This site asks a binder to cover exposed hydrophobic side chains on a set of strands while accommodating the charged side chains and bare backbone of the loops around them. The target is an integron protein from Sphingomonadales, possibly a single domain of it. Every structure and binding outcome here is a computational prediction, and none comes from an experiment.

Target sequence: MLSLLLIGATPASSPVIIGKAGPDLDACLSVGEVGGFKDPAKSFLSVRAAPDTKAREIDRLKGGHWVVMCDDAKDGTWTGIVYAPGDSREMDCGTGSPVESERPYDGPCKSGWVSSKYIKIIAG

Starting minibinder: RRLRRYIVYFLDEEGEVIEKREFEGANARFEALRVVEEYRKKGVEVLVFNEARGRYWRYLPDDRFEEL

A model of the two together, with the target as the first chain:
């Protein structure tokens, strides 16, 4: 671990945590829609491994894609999301029901971090 | 245990409910959002009730929405 003292190094990964609203509510409470681009036809939202612009990009989402909003970082400027892979907007990701305690997402869908600027909450 | 149920109300121009649909299960909120998207394209105002949270979302034909 001594090699991890590099200042400014790209963060490795931060898991998206689900269940933060408690065991009586859905594991993730809100649904968002990717959007707000100046040029929607040519734009995408980077999904990153950690809540940082320098973190590894792990996916790209086009406008109109739906995401489940599960986590947040850096005073809400980053949102931890869970979402269906590919072009599918709907998939049972296990986030529409309670979990007993907070835990890293490990279900069948993709997860990662996006800039909150490009997520419009459309349900909660 | 409460079921994860979403109730979707479709409204006319006078604000009267003209149709109701219910969705249950793990994918219910996405099923509800799919019908919201479909009907807003037809100019229909939609109201969605999240039974588990006791909250309403109102979706207007012009892409505006609000939580009530």
């Amino acid at each position: 671990m001594l090699s991890l003292l590099l200042i400014g190094a790209t963060p490795a990964s931060s898991p998206v945590i689900i269940g933060k609203a408690g065991p009586d509510l859905d594991a993730c409470l809100s649904v968002g829609e990717v959007g707000g681009f100046k040029d929607p036809a040519k734009s995408f939202l980077s999904v990153r491994a950690a809540p940082d612009t320098k973190a590894r990009e792990i996916d790209r989402l086009k406008g109109g894609h739906w995401v489940v909003m599960c986590d947040d970082a850096k005073d809400g400027t980053w949102t931890g999301i869970v979402y269906a892979p590919g072009d599918s907007r709907e998939m049972d990701c296990g986030t529409g029901s309670p979990v007993e305690s907070e835990r890293p997402y490990d279900g069948p869908c993709k997860s990662g971090w996006v800039s909150s600027k490009y997520i419009k909450i459309i349900a909660g | 245990r409460r079921l994860r149920r979403y109730i979707v109300y479709f409204l006319d121009e006078e604000g009267e409910v003209i149709e109701k649909r219910e969705f249950e299960g793990a994918n219910a909120r996405f099923e509800a959002l799919r019908v919201v998207e479909e009907y807003r394209k037809k100019g229909v105002e939609v109201l969605v009730f999240n039974e588990a949270r006791g909250r309403y979302w109102r979706y207007l034909p012009d892409d505006r929405f609000e939580e009530l």

The starting design is the first template, and each variant is compared with the template of the moment. Binder Phe30 and Leu33, on the helix, cover target Val31 and Trp66, while binder Trp57, Tyr59 and Phe65 lie along the target's C-terminal residues.

With p.Arg4Gly, p.Asn27Tyr, p.Arg29Leu and p.Tyr59Ile, predicted binding is far weaker. In the template, both arginines form salt bridges with target Asp26, and Tyr59 hydrogen-bonds to the backbone of target Ile122. The new side chains can do neither, a plausible cost, but the variant has no reliable pose to inspect.

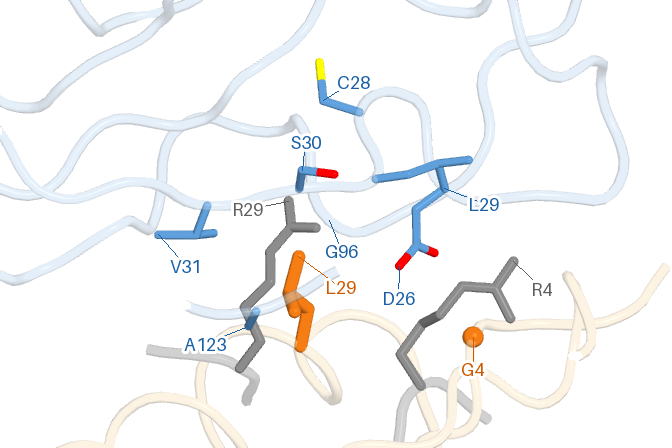
Binder p.Arg29Leu and p.Arg4Gly near target Asp26, Cys28 and Val31, with old side chains gray, new ones orange and target residues blue. Only one of the repeated predictions is pictured each time, with dashes for its possible hydrogen bonds; only those that persist from model to model count as bonds in the text.

The replacement p.Asn50Gln makes the design less likely to bind, by the model. Binder Asn50 hydrogen-bonds to the backbone of target Gly124. Glutamine keeps the amide but adds a methylene, so reach may matter, although the variant's placement is uncertain.

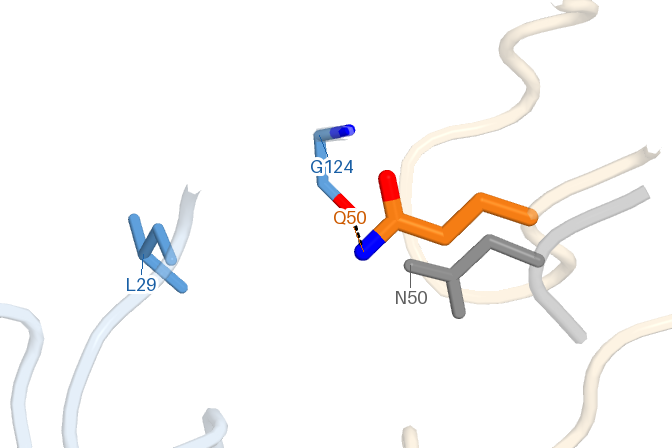
Binder p.Asn50Gln beside target Leu29 and Gly124.

Combining p.Arg34Asn, p.Ala52Leu, p.Arg53Ile and p.Trp57Phe weakens predicted binding. Asparagine cannot reproduce the salt bridge from binder Arg34 to target Glu90, and the side chains against target Leu29 and Ile121 change too. No dependable pose emerges, and the blame cannot be divided.

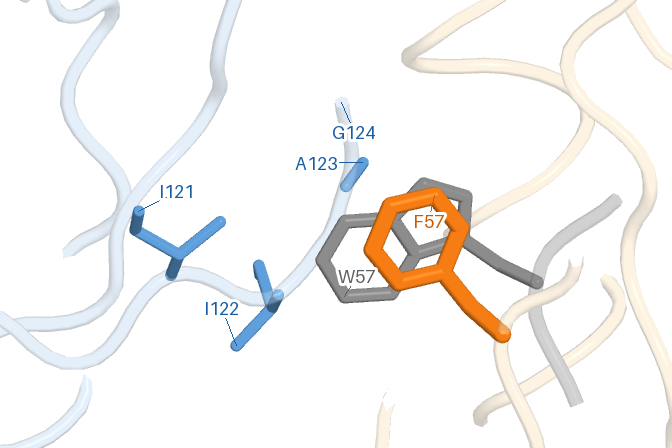
Binder p.Trp57Phe beside target Ile121 through Gly124.

A variant carrying p.Arg29Ser, p.Phe30Tyr and p.Asn50Arg is much less likely to bind, by the model. Serine is too short to replace Arg29 at target Asp26, tyrosine adds a hydroxyl to a ring facing target Val31, Trp66 and Val68, and arginine far outreaches Asn50. Any of these could contribute, as the complex is not modelled convincingly.

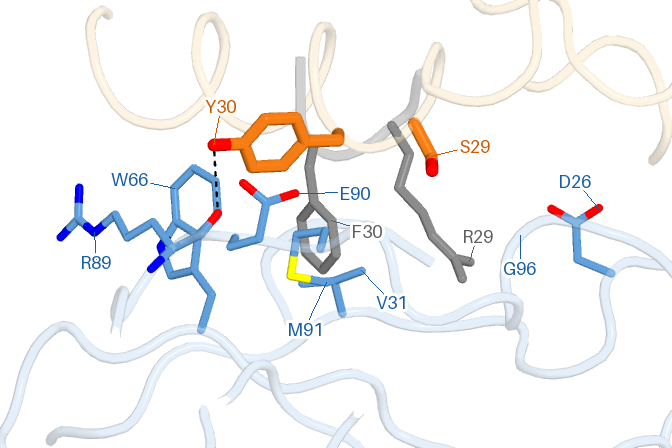
Binder p.Phe30Tyr and p.Arg29Ser near target Asp26, Val31 and Trp66.

With p.Phe65Val, predicted binding is stronger. Valine still meets target Lys120 and Ile122 but leaves Ile121, and binder Arg4 loses its hydrogen bond to the backbone of target Asp24. The contacts do not explain the gain, though valine's preference for strands may help. This variant becomes the template.

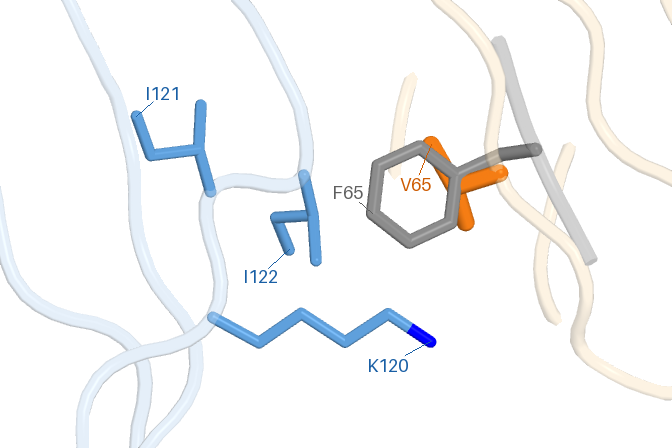
Binder p.Phe65Val beside target Lys120, Ile121 and Ile122.

Together, p.Ala26Pro, p.Asn27Leu and p.Trp57Phe make binding more likely, by the model. The two loop positions previously only grazed the target; now Pro26 rests against target Asp92, and Leu27 against Glu90 and Asp92. Phe57 gives up tryptophan's hydrogen bond to target Gly124 but still covers Ile121 through Gly124. Closer loop packing may be the benefit, and all three replacements enter the template.

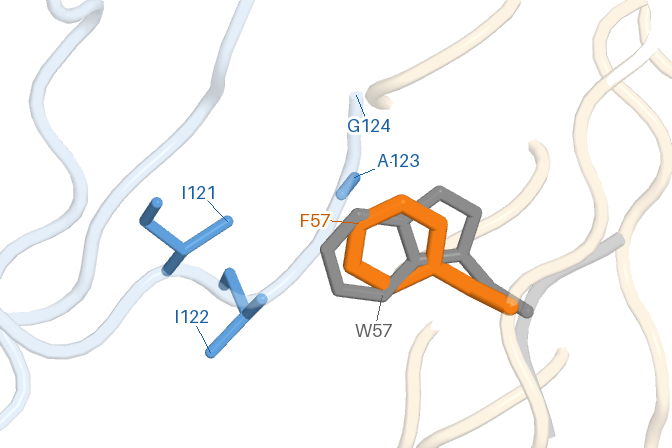
Binder p.Trp57Phe alongside target Ile121, Ile122, Ala123 and Gly124.

On its own, p.Phe30Ile leaves predicted binding much weaker. Binder Phe30 spans target Val31, Trp66, Val68 and Arg89, whereas isoleucine meets Met91 and Asp92 instead. Binder Pro26 also leaves target Asp92, and Leu27 leaves Glu90. In this setting, the smaller side chain appears to uncover the hydrophobic patch.

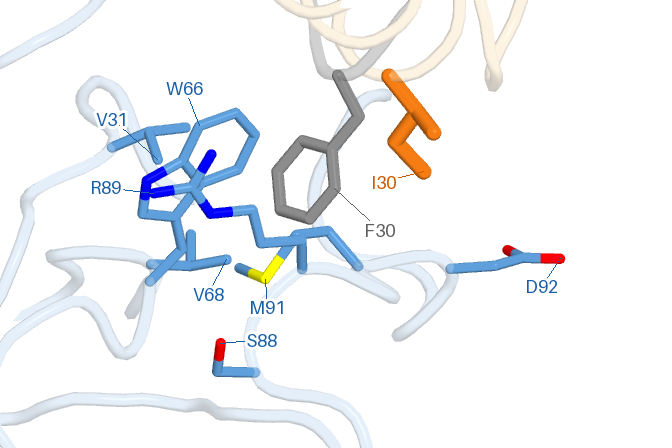
Binder p.Phe30Ile among target Val31, Trp66, Val68, Met91 and Asp92.

Predicted binding strengthens with p.Arg1Gln, p.Tyr6Gln, p.Phe10Val and p.Arg55Leu. Only position 6 holds a steady target contact, trading tyrosine's hydrogen bond to target Asp26 for glutamine's to the Gly124 backbone. Binder Arg2 gains a salt bridge with target Asp24, while binder Arg53 eases away from Gly124. No single replacement can be credited, and the template takes all four.

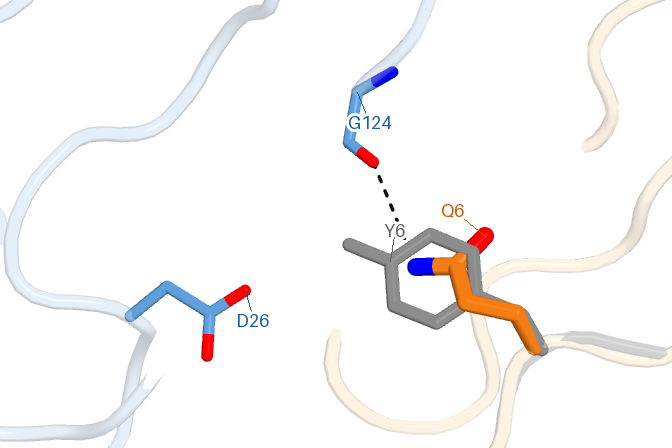
Binder p.Tyr6Gln with target Asp26 and Gly124.

After p.Lys42Gln, predicted binding is essentially unchanged. Neither side chain at this helix position engages the target, so the charge seems dispensable. The template keeps lysine.

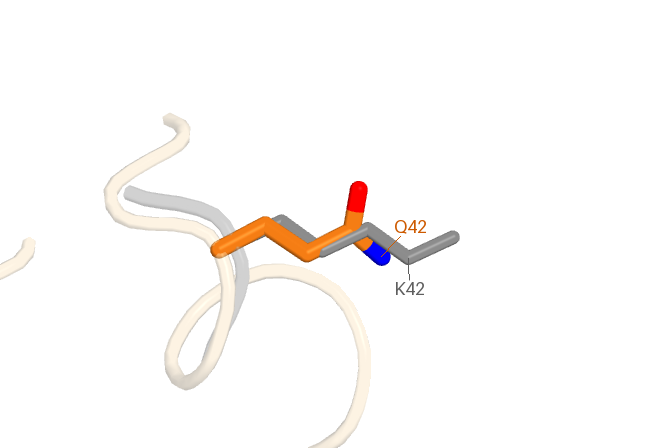
Binder p.Lys42Gln, with no target residue close enough to be drawn.

The set p.Leu27Pro, p.Arg29Lys and p.Phe57Tyr is less likely to bind, by the model. Pro27 loses leucine's contact with target Glu90, and Tyr57 retains target Ala123 and Gly124 but not Ile121 or Ile122. Lys29 preserves the salt bridge to target Asp26 without arginine's hydrogen bonds to the backbone of Cys28, Leu29 and Thr95. These losses may add up.

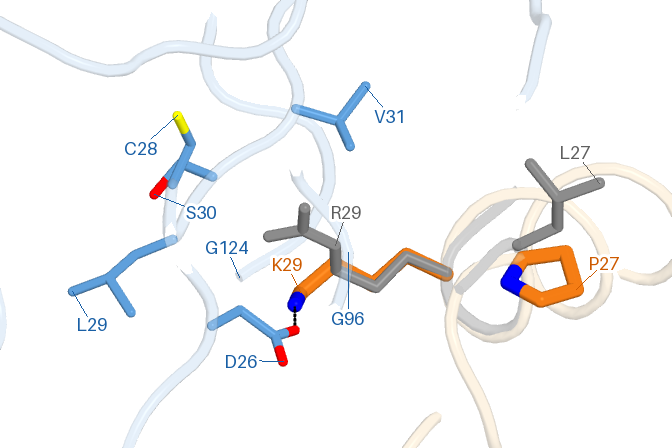
Binder p.Arg29Lys and p.Leu27Pro near target Asp26, Cys28, Leu29 and Val31.

For p.Arg2Glu, p.Arg4Ser, p.Arg53Val and p.Tyr59Arg, predicted binding drops sharply. The salt bridges from binder positions 2 and 4 to target Asp24 and Asp26 disappear, although Ser4 hydrogen-bonds to Asp26 and the Gly96 backbone. Val53 shifts from target Leu29 to Leu25, and Arg59 only brushes target Ile122. Stripping positive charge from beside an acidic loop is probably part of the cost.

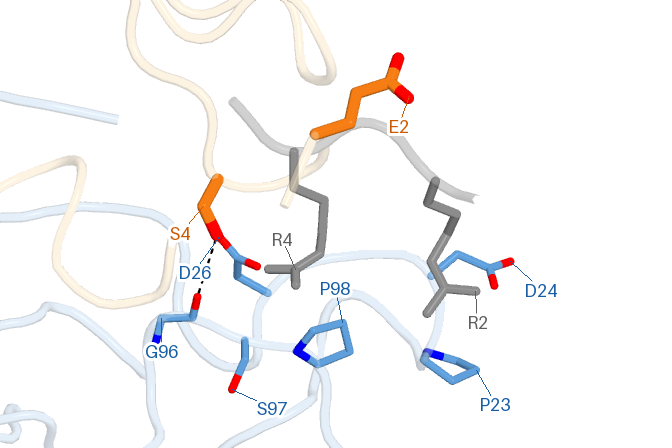
Binder p.Arg4Ser and p.Arg2Glu near target Asp24, Asp26, Gly96 and Pro98.

With p.Arg5Lys, p.Arg29Lys and p.Phe30Ile, the design is about as likely to bind as the template, by the model, and the template stands. Position 5 stays clear of the target. Lys29 holds target Asp26 and the Leu29 backbone, Ile30 meets target Val31 and Met91, and binder Arg34 gains a hydrogen bond to the target's Arg89 backbone. Isoleucine's earlier penalty therefore depends on context, perhaps on whether Val31 stays covered.

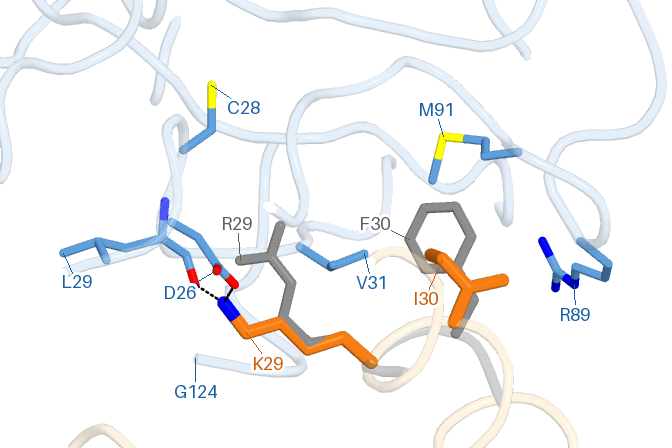
Binder p.Arg29Lys and p.Phe30Ile near target Asp26, Leu29, Val31 and Met91.

Taken alone, p.Ala52Leu gives weaker predicted binding. Leucine presses against target Leu25, which alanine scarcely reaches, but binder Arg2 loses its salt bridge to target Asp24 and binder Arg29 its hydrogen bond to the target's Leu29 backbone. The added bulk may displace more useful interactions.

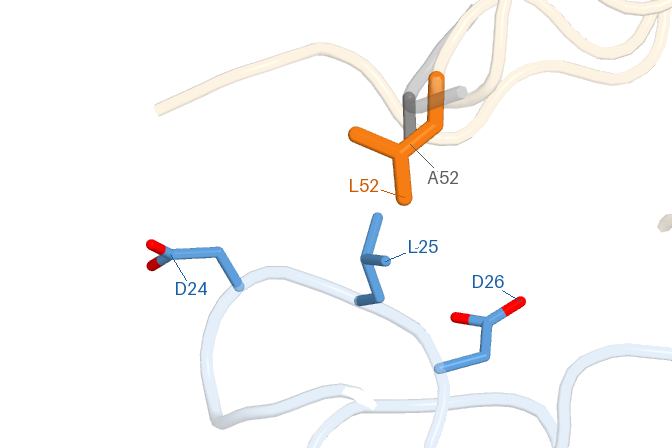
Binder p.Ala52Leu beside target Asp24, Leu25 and Asp26.

The model finds p.Leu3Glu far less likely to bind. Neither side chain has a lasting target contact, yet neighbouring Arg2 lets go of target Asp24. A carboxylate may compete for the binder's arginines or be repelled by the acidic loop, though the contacts establish neither.

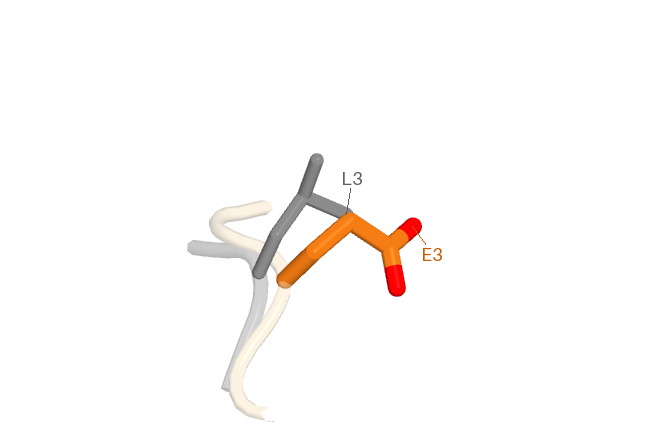
Binder p.Leu3Glu, with no target residue near enough to appear.

Under p.Phe30Tyr, p.Glu37Ile and p.Val65Lys, predicted binding is much weaker. Binder Phe30 and Glu37 both touch target Trp66 in the template, and Val65 touches target Ile122. A hydroxyl and a new charge may suit these nonpolar surfaces poorly, but no trustworthy pose is available to confirm it.

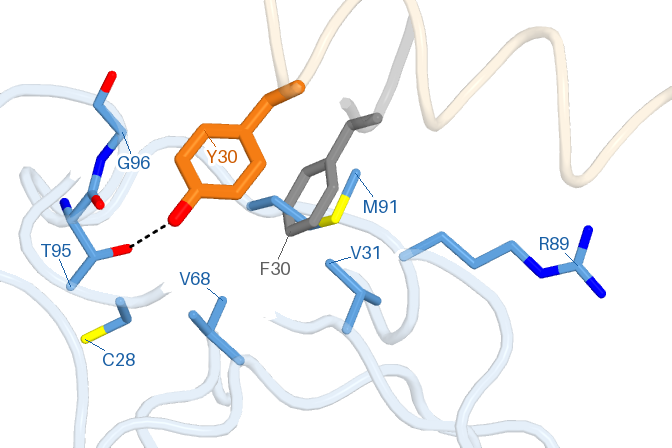
Binder p.Phe30Tyr near target Val31, Val68, Arg89 and Met91.

Introducing p.Arg29Ser, p.Leu33Glu, p.Glu37Gly and p.Tyr59Thr makes binding far less likely, by the model. Glutamate would put a charge where Leu33 nestles among target Val31, Trp66, Ile122 and Ala123. The other replacements shorten side chains that reach target Asp26, Trp66 and Ile122, and glycine tends to destabilize helices. The pose is unresolved, so these remain inferences.

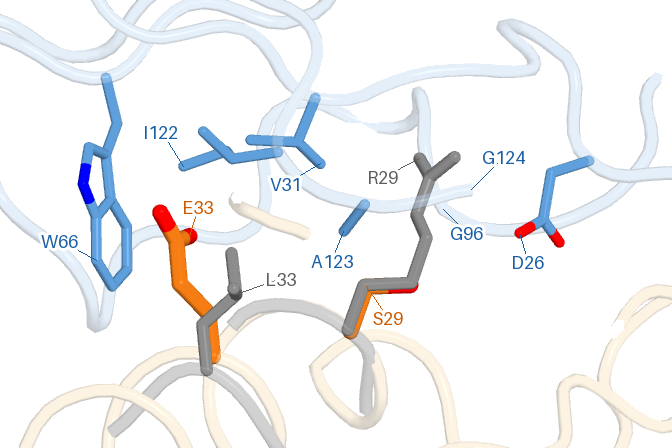
Binder p.Arg29Ser and p.Leu33Glu, laid onto the template's pose, near target Asp26, Val31, Trp66 and Ile122.

The replacement p.Phe57Asp greatly weakens predicted binding. The binder's ring covers target Ile121 through Gly124, and aspartate offers a small, charged group in its place. No credible pose results, consistent with a need for a broad nonpolar face here.

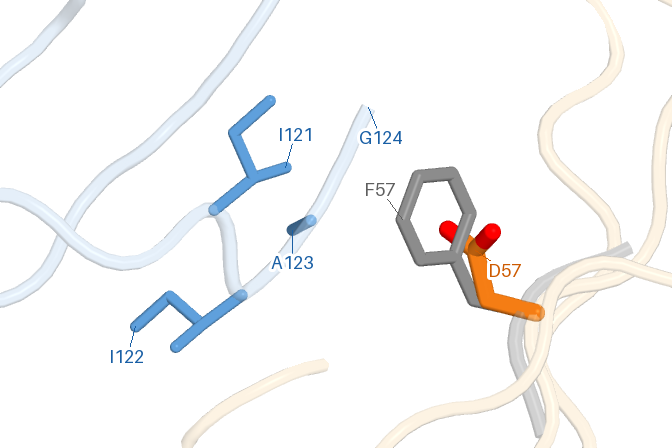
Binder p.Phe57Asp, laid onto the template's pose, beside target Ile121 through Gly124.

The best design overall is the standing template, which carries p.Arg1Gln, p.Tyr6Gln, p.Phe10Val, p.Ala26Pro, p.Asn27Leu, p.Arg55Leu, p.Trp57Phe and p.Phe65Val. Its interface is modelled with confidence, and its predicted binding is far stronger than the starting design's.

Final sequence: QRLRRQIVYVLDEEGEVIEKREFEGPLARFEALRVVEEYRKKGVEVLVFNEARGLYFRYLPDDRVEEL

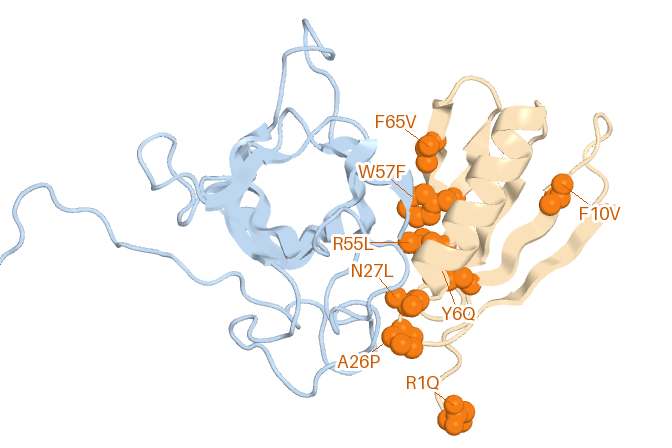
The whole final complex, with the target pale blue, the binder pale orange and side chains that differ from the start as orange spheres.

The predictions favor a hydrophobic centre, with binder Phe30 and Leu33 over target Val31 and Trp66, and Phe57, Tyr59 and a compact Val65 around target Ile122. At the rim, they favor positive charge at binder positions 2, 4 and 29 facing target Asp24 and Asp26, with arginine at 29 also reaching the target backbone. The preferred design has a short amide at binder position 50 for target Gly124, and Pro26, Leu27 and Arg34 along the loop bearing target Glu90 and Asp92. Several of these preferences rest on combined replacements, and lysine at 29 with isoleucine at 30 is tolerated in one setting. The predictions argue against acidic residues at binder positions 3 and 57, and probably 2 and 33, as well as extra length at 50, added bulk at 52 and isoleucine at 30 as a lone change.